Interviewer: The target is cysteine methyltransferase: MNKEEIIEYCLTLKNTYKDCPFSDDFESVTMKHCENKKWFALLMNVNERLYLNIKTDPNYSDILRNTYDYIIPAYHMNKEHWNTIIVDEKVDKTLVKELIEQSYQLTR

The starting antibody Fv, with heavy (HC) and light (LC) chains each numbered sequentially, is: VH: QVQLVQSGAEVKKPGASVKVSCKASGYTFTSHYIHWVRQAPGQGLEWMGRINPDTGATKYAPRLQDRVTMTRDTSTSTVYMELSSLRSEDTAVYYCARSDSKGIHYWGQGTTVTVSS VL: DVVMTQSPLSLPVTLGQPASISCKSSQSLVYYEGFIGLNWFQQRPGQSPRRLIYWVTNRDSGVPDRFSGSGSGTDFTLKISRVEAEDVGVYYCMQTFEVPLTFGQGTRLEIK

Predicted structure:
């Protein structure tokens, strides 16, 4: 999966838009709800790797981190509610889309 | 591995211009802003502006915007800062620096510009 | 423009003792939840600035754990638990929240 595929999928969700969140960076992208402006996904490049931050149920977070080596506690965000997916060509695209949609629902 | 290497020291007279170069290596040049920050002798740090090396778009500190110009050459991975109508108070060390989402992190070695009659 | 105010401006410290530097911003630096555009830099004599801490609390790689950052929205603190001789220099807070980027005035740390 790549950055463009993730952005495209996020923007298929109803009433969403993308934004460049950080003043000192033009590469990071956040996907937000139109109604409340909450972030439901954040894409960042960290050490030449693509990080996707999404919100998850805390109980599910433990399972995800123990099952998948590319899912880690959130890069900087609240680690009880957010996880980071280290995105490359090997990730399960179906799982990534499911986690994006879960994050979308949790931030509504 | 990220490196920013700046051009050498300059001595200028009031009213002249100076152009300082900053050559970047160890990363994708067009993916990160380059900033310029100066420091007068015994003084703090002053942000001068930044350039998007991909598009060439710039943002300047309002105090300097009439005198500063930033450019880049993507073929040599080099940014330039030019300051015109120099005054004695422009005597400073001039730094280039790269940022990302975490802010400014990597700094050049600095270029001393001395403005004296 | 966001005004960054540091105190003290001069900080003489005995080796091995703690040091604390305050930084206040004229407005909130919060992007979203834990993303807060406040960083700390160290400038040793004759050197370029070096980032110590980003987003209030996060130490950069190679920064000793005696350095810690804390704070919220507008009030921030850099602490050194035990000052060493190599810590001599000027410390700056910087907001990364909006352009123009702005620095505090600097705090000169010296061994007394």
């Amino acid at each position: 999966m790549n950055k463009e595929e993730i952005i495209e999928y996020c923007l298929t969700l109803k009433n969403t838009y993308k934004d460049c969140p950080f003043s000192d960076d033009f590469e990071s992208v956040t996907m937000k709800h139109c109604e409340n402006k909450k972030w439901f996904a954040l894409l960042m490049n960290v050490n030449e790797r693509l990080y996707l931050n999404i919100k998850t149920d805390p109980n599910y977070s433990d399972i995800l981190r123990n099952t998948y080596d590319y899912i880690i506690p959130a890069y900087h965000m609240n680690k009880e509610h957010w996880n980071t997916i280290i995105v490359d060509e090997k990730v399960d695209k179906t799982l990534v889309k499911e986690l994006i949609e879960q994050s979308y629902q949790l931030t509504r | 591995q990220v490196q920013l290497v700046q051009s050498g020291a300059e001595v200028k007279k009031p009213g002249a211009s100076v152009k300082v170069s900053c050559k970047a290596s160890g990363y994708t040049f067009t993916s990160h802003y380059i900033h310029w920050v100066r420091q007068a002798p015994g003084q703090g740090l002053e942000w001068m502006g930044r350039i998007n090396p991909d598009t060439g778009a710039t943002k300047y500190a309002p105090r300097l915007q009439d005198r500063v110009t930033m450019t880049r050459d993507t073929s040599t991975s080099t940014v330039y800062m030019e300051l015109s109508s120099l005054r004695s108070e422009d005597t400073a060390v001039y730094y280039c620096a790269r940022s990302d989402s975490k802010g400014i992190h990597y700094w050049g070695q600095g270029t001393t510009v001395t403005v004296s009659s | 423009d966001v005004v960054m105010t540091q105190s003290p401006l001069s900080l003489p410290v005995t080796l091995g003792q703690p040091a604390s530097i305050s930084c206040k911003s004229s407005q909130s630096l919060v992007y979203y939840e834990g993303f807060i555009g406040l960083n700390w830099f160290q400038q040793r004599p004759g050197q370029s600035p070096r980032r110590l801490i980003y987003w209030v609390t996060n130490r950069d790689s190679g920064v000793p754990d005696r350095f810690s950052g804390s704070g919220s929205g507008t009030d921030f603190t850099l602490k050194i638990s035990r000052v060493e001789a190599e810590d001599v220099g000027v410390y700056y807070c910087m907001q990364t929240f909006e352009v123009p980027l702005t620095f505090g005035q600097g705090t000169r740390l010296e061994i007394k």

Designer: All structures and binding changes here are computed predictions, and none is confirmed by measurement.

Interviewer: The first mutant has LC G34D and V56A. Gly34 hydrogen-bonds through its backbone to target His76, while Val56 has no lasting contact. Does the binder hold on any differently?

Designer: Yes, it is predicted to hold better, and this becomes the working design. LC Asp34 keeps the bond and also rests against His76, while LC Tyr32 gains a hydrogen bond to the target Trp39 backbone. A snugger loop may explain it, though neither substitution is tested alone.

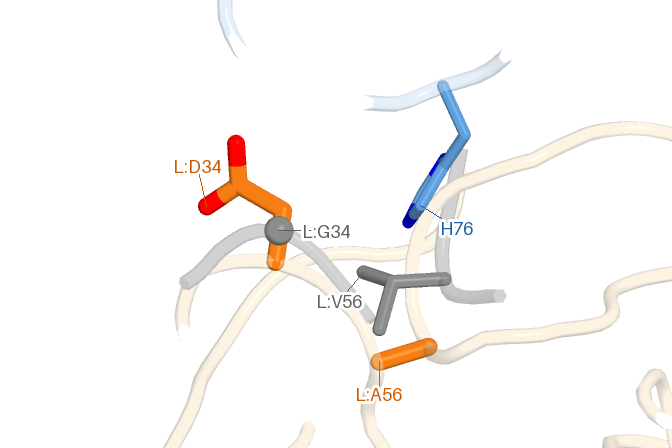
LC G34D and V56A with target His76; old side chains are gray, new ones orange and target residues blue. Only one of the repeated predictions is pictured each time, with dashes for its possible hydrogen bonds; the discussion ignores those that don't recur across predictions.

Interviewer: HC Gly103 grazes target Asp24, and LC Trp55 lies against target Met44, Tyr75 and His76. Tighter or looser after HC G103N with LC W55I?

Designer: Far looser, by prediction, with no reliable model of the complex. Isoleucine may fail to cover what the broad tryptophan ring covers, or asparagine may crowd the glycine's space.

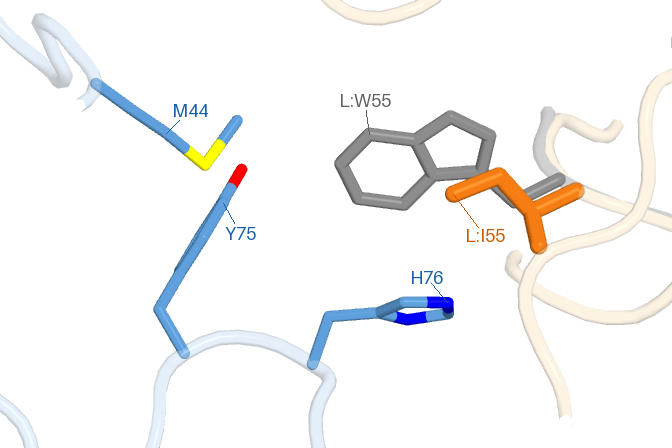
LC W55I laid onto the earlier pose, with target Met44, Tyr75 and His76.

Interviewer: HC Tyr33 contacts target Asp24, Asp25 and Phe26. LC Phe35 sits among target Phe22, Trp39, Leu42, His76 and Met77. Rank HC Y33F with LC F35P against the working design.

Designer: The working design is predicted to bind far more strongly, and the mutant cannot be placed with confidence. Proline removes an aromatic ring from a largely hydrophobic patch and may bend the loop. The lost tyrosine hydroxyl could matter too.

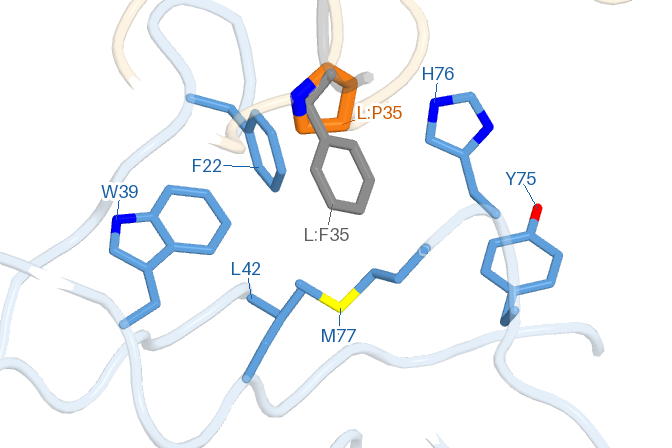
LC F35P laid onto the earlier pose, with target Phe22, Trp39, Leu42 and neighbors.

Interviewer: Next come HC N52S and LC Y32D, D34Y and F97Y. On the target, Asn52 touches Phe26; Tyr32 meets Lys38, Trp39 and Met77; Asp34 bonds to His76; and Phe97 brushes Ser23. Does this hurt binding?

Designer: Yes, predicted binding suffers badly, and no trustworthy pose emerges. Trading a ring for a charge at LC 32 and the reverse at LC 34 may disrupt that loop, but the four effects cannot be separated.

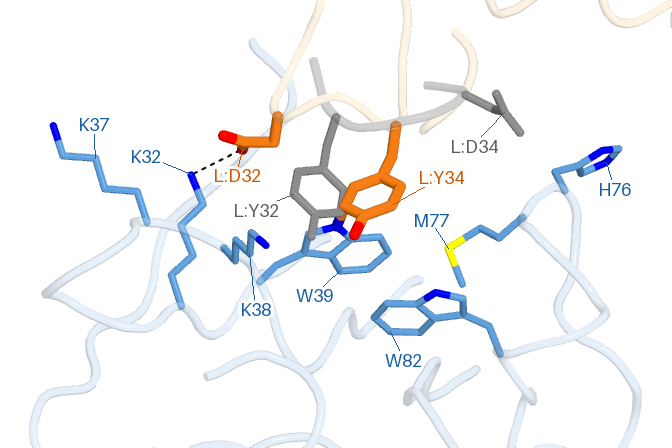
LC Y32D and D34Y, with target residues including Lys38, Trp39, His76 and Met77.

Interviewer: LC Glu33 only skims target Met77 and Trp82, as LC Thr96 does target Ser23 and Asp24. Would LC E33V with T96Q make binding worse or better?

Designer: Much worse, in the prediction, with no dependable pose. Such faint contacts do not explain so large a loss.

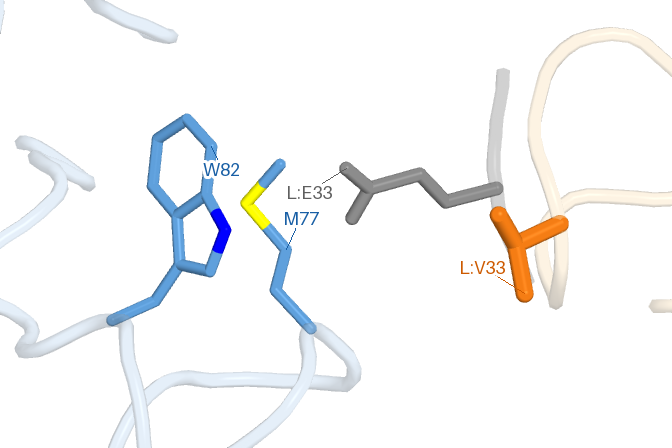
LC E33V laid onto the earlier pose, with target Met77 and Trp82.

Interviewer: Take HC N52R and G103Y, where the old residues touch target Phe26 and, faintly, Asp24. Does the hold change?

Designer: Yes, it is expected to weaken. HC Arg52 still meets Phe26, and HC Tyr103 reaches target Phe22 and Asp24. New hydrogen bonds form nearby, but Asp24 loses its salt bridge to HC Arg50 and its contact with LC Leu101. The added bulk may disturb the fit around that aspartate.

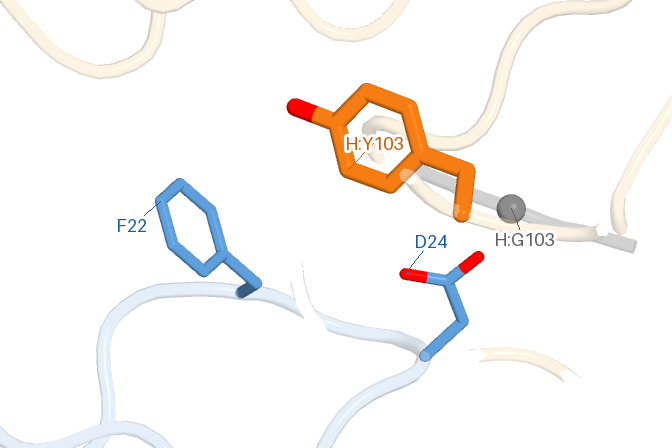
HC G103Y with target Phe22 and Asp24.

Interviewer: HC Tyr33 lies along target Asp24 to Phe26, with HC Gly103 at the edge of Asp24. Tighter or looser after HC Y33K and G103Q?

Designer: Much looser, as computed, and the binding position is uncertain. Lysine might seem suited to two aspartates, but it lacks tyrosine's flat packing surface. Glutamine may also be too large for the glycine's place.

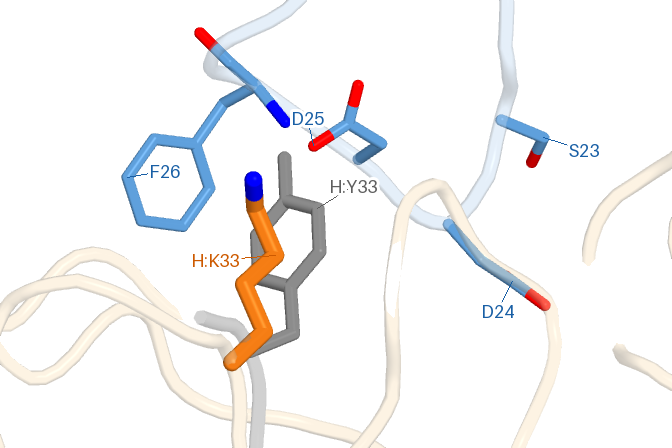
HC Y33K laid onto the earlier pose, with target Ser23 to Phe26.

Interviewer: Now HC S31R, Y33T, N52Y and G103D. Ser31 touches target Glu27, and the other three line target Asp24 to Phe26. Which binds more strongly, mutant or working design?

Designer: The working design, by a wide predicted margin. With no credible pose, I can only infer that threonine gives up ring packing, or that the new aspartate repels target Asp24.

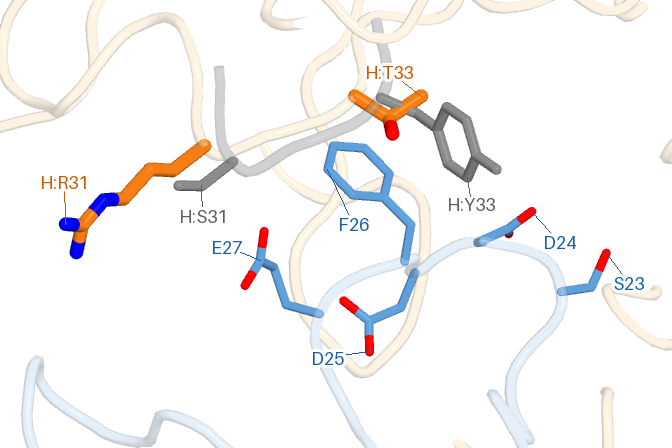
HC Y33T and S31R laid onto the earlier pose, with target Ser23 to Glu27.

Interviewer: LC Tyr32 contacts target Lys38, Trp39 and Met77, and LC Asn58 hydrogen-bonds to target His76. Do LC Y32L and N58S hurt?

Designer: Yes, modelled binding falls. LC Leu32 keeps touching Trp39 but loses the bond to its backbone, shifting toward target Pro21, Phe22 and Thr30. LC Ser58 makes no steady contact, and LC Tyr31, Asp34 and Phe35 each lose some packing. Both light-chain loops probably sit less securely.

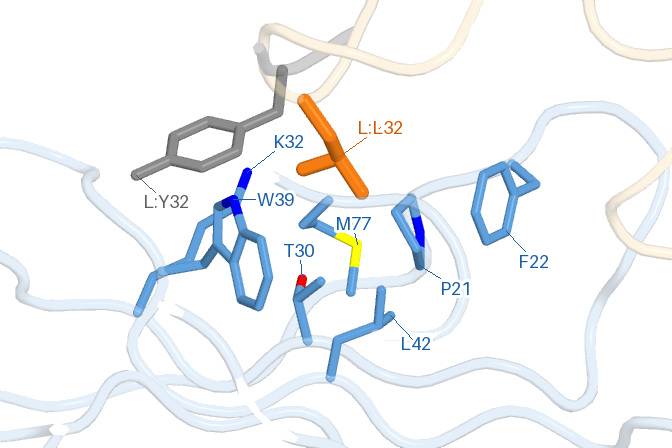
LC Y32L with target residues including Pro21, Phe22, Thr30 and Trp39.

Interviewer: HC Ser31 rests on target Glu27, and LC Leu101 on target Asp24. Would HC S31K with LC L101F be worse or better?

Designer: Better, by prediction, so both join the working design. HC Lys31 forms a salt bridge with Glu27, and LC Phe101 covers target Ser23 as well as Asp24. Asp24 loses its salt bridge to HC Arg50 but gains hydrogen bonds with LC Thr96 and the HC Gly103 backbone. Charge pairing, broader packing or both could be responsible.

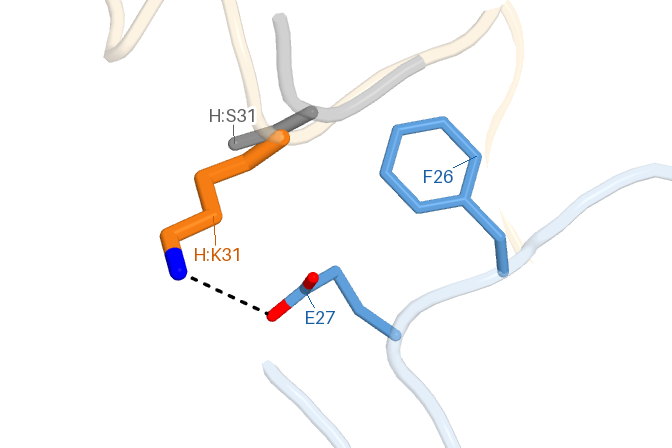
HC S31K with target Phe26 and Glu27.

Interviewer: HC Ser101 touches target Phe22 and Asp25, and LC Asn58 bonds to target His76. If we swap in HC S101L and LC N58D, is the hold any different?

Designer: Not really; the prediction is about level, so the working design stays. HC Leu101 adds target Met44, and LC Asp58 keeps the His76 bond. However, HC Lys102 and LC Tyr32 lose contacts, which may offset the extra hydrophobic packing.

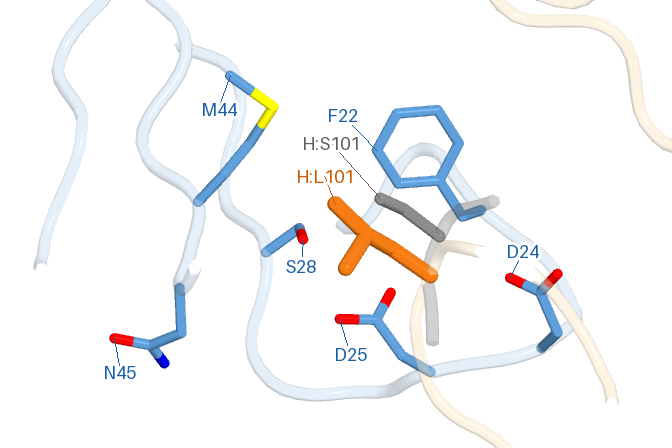
HC S101L with target residues including Phe22, Asp25 and Met44.

Interviewer: HC Thr28 hydrogen-bonds to target Glu48, and LC Phe35 fills the patch around target Trp39. Tighter or looser after HC T28H and LC F35L?

Designer: Neither, as modelled, and they are not kept. HC His28 preserves the bond, and LC Leu35 retains the patch except target Leu42. LC Asp34 lets go of target His76, while LC Glu33 bonds to target Trp82. A smaller hydrophobic side chain apparently does most of the ring's job.

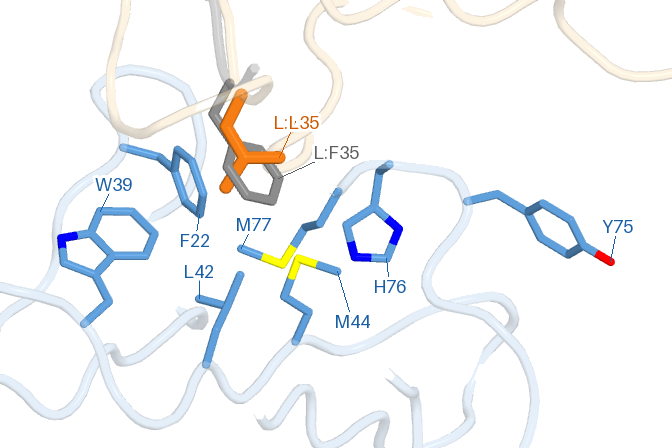
LC F35L with target Phe22, Trp39, Leu42 and neighbors.

Interviewer: HC Asn52 leans on target Phe26, and the LC Phe97 backbone bonds to target Ser23. How does HC N52M with LC F97Y rank against the working design?

Designer: Their predicted binding looks equivalent, so nothing is carried forward. Both contacts persist, plausibly because methionine also packs against a ring, and a backbone bond needs no particular side chain.

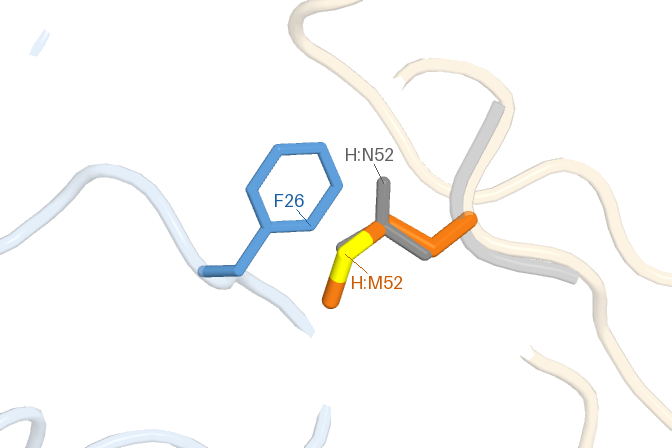
HC N52M with target Phe26.

Interviewer: HC Asp100 scarcely reaches target Asp24 and Asp25, while HC Lys102 packs against and hydrogen-bonds to target Tyr75. Do HC D100L and K102R hurt?

Designer: No, computed binding is essentially unchanged, and the working design stands. HC Leu100 contacts target Asp25 and Asn45, HC Arg102 does what lysine does, and LC Tyr54 gains a bond to Tyr75. The added contacts bring no evident benefit.

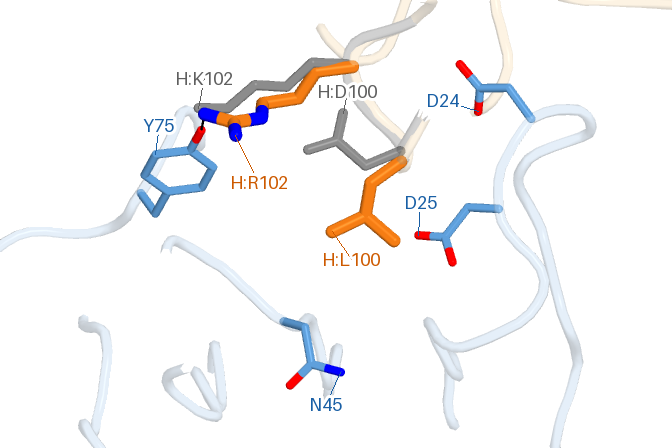
HC K102R and D100L with target Asp24, Asp25, Asn45 and Tyr75.

Interviewer: Consider HC S101L and K102E with LC Y32S and N58D. In that order, the old residues contact target Phe22 and Asp25; Tyr75; Lys38, Trp39 and Met77; and His76. Worse or better?

Designer: Predicted binding is better, and all four enter the working design. HC Leu101 sits against target Phe22 and Met44, HC Glu102 and LC Asp58 keep the bonds to Tyr75 and His76, and LC Ser32 touches only Trp39. LC Phe35 now reaches Tyr75, and LC Trp55 trades Met44 for Phe22 and a hydrogen bond to Tyr75. Since S101L with N58D is neutral as a pair, K102E, Y32S or both likely contribute, perhaps by letting those rings resettle.

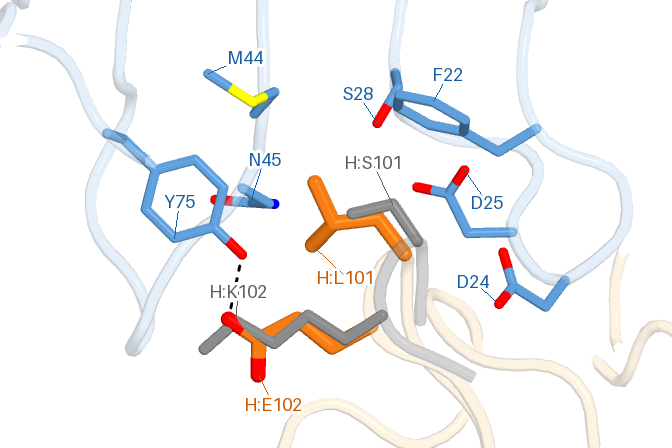
HC S101L and K102E with target residues including Phe22, Met44 and Tyr75.

Interviewer: HC Asp54 has no stable target contact, and LC Phe97 has its backbone bond to target Ser23. Do HC D54N and LC F97Y alter the hold?

Designer: Not really, by prediction, and neither is adopted. HC Asn54 stays out of contact, LC Tyr97 keeps the bond, and HC Leu101 picks up target Asp25. Neither substituted side chain seems to do much at the interface.

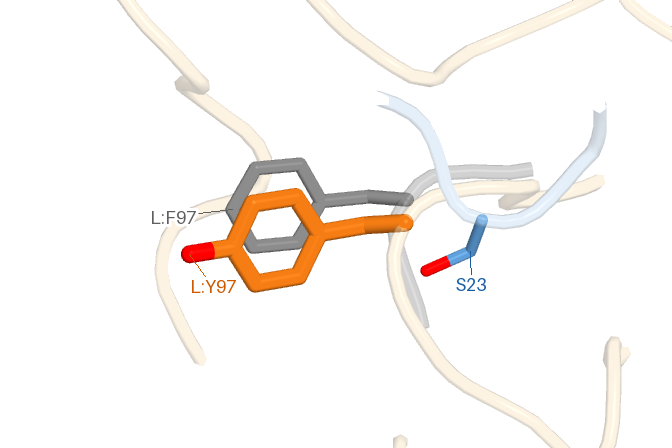
LC F97Y with target Ser23.

Interviewer: HC Tyr33 still covers target Asp24 to Phe26, and LC Phe35 the patch around target Trp39. Tighter or looser after HC Y33A with LC F35L?

Designer: Far looser, as predicted, with no convincing pose. Because F35L is tolerated in an earlier mutant, suspicion falls on losing the tyrosine, though the background differs.

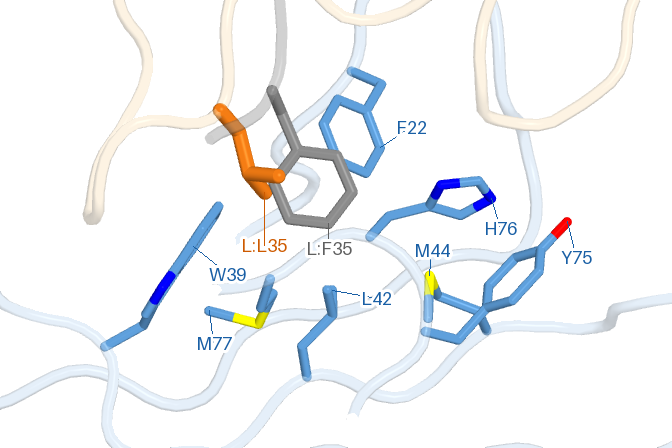
LC F35L with target residues including Phe22, Trp39 and Tyr75.

Interviewer: Which design comes out best overall?

Designer: The one with HC S31K, S101L and K102E and LC Y32S, G34D, V56A, N58D and L101F. It is predicted to bind far better than the start, with a confidently modelled interface. Its sequence is: VH: QVQLVQSGAEVKKPGASVKVSCKASGYTFTKHYIHWVRQAPGQGLEWMGRINPDTGATKYAPRLQDRVTMTRDTSTSTVYMELSSLRSEDTAVYYCARSDLEGIHYWGQGTTVTVSS VL: DVVMTQSPLSLPVTLGQPASISCKSSQSLVYSEDFIGLNWFQQRPGQSPRRLIYWATDRDSGVPDRFSGSGSGTDFTLKISRVEAEDVGVYYCMQTFEVPFTFGQGTRLEIK

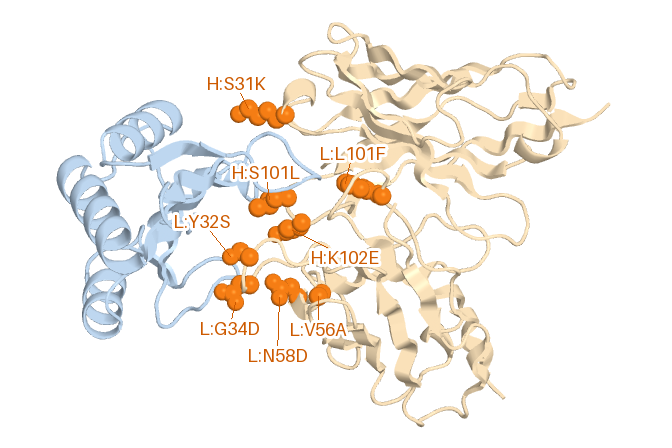
The final complex, with the target pale blue, the binder pale orange and side chains that differ from the start as orange spheres.

Interviewer: What does this target want from a binder?

Designer: The predictions favor a close fit to two areas. Along the target's acidic loop, Ser23 to Glu27, they favor tyrosine at HC 33 and glycine at HC 103. Every mutant replacing either fares worse, though always alongside other substitutions. HC Arg50 and Ser99 and LC Tyr31 and Thr96 supply hydrogen bonds there, and lysine at HC 31 with phenylalanine at LC 101 is favored as a pair.

Around target Phe22, Trp39, Met44, Tyr75 and His76, they favor hydrophobic packing from LC Trp55, phenylalanine or leucine at LC 35 and, in combination, HC Leu101. HC 102, LC 58 and the LC 34 backbone provide hydrogen bonds, and all three positions are acidic in the best design.

The predictions discourage combinations that crowd target Asp24, put proline at LC 35, shrink LC Trp55 or pair LC E33V with T96Q. They also show that extra contacts alone need not improve a design.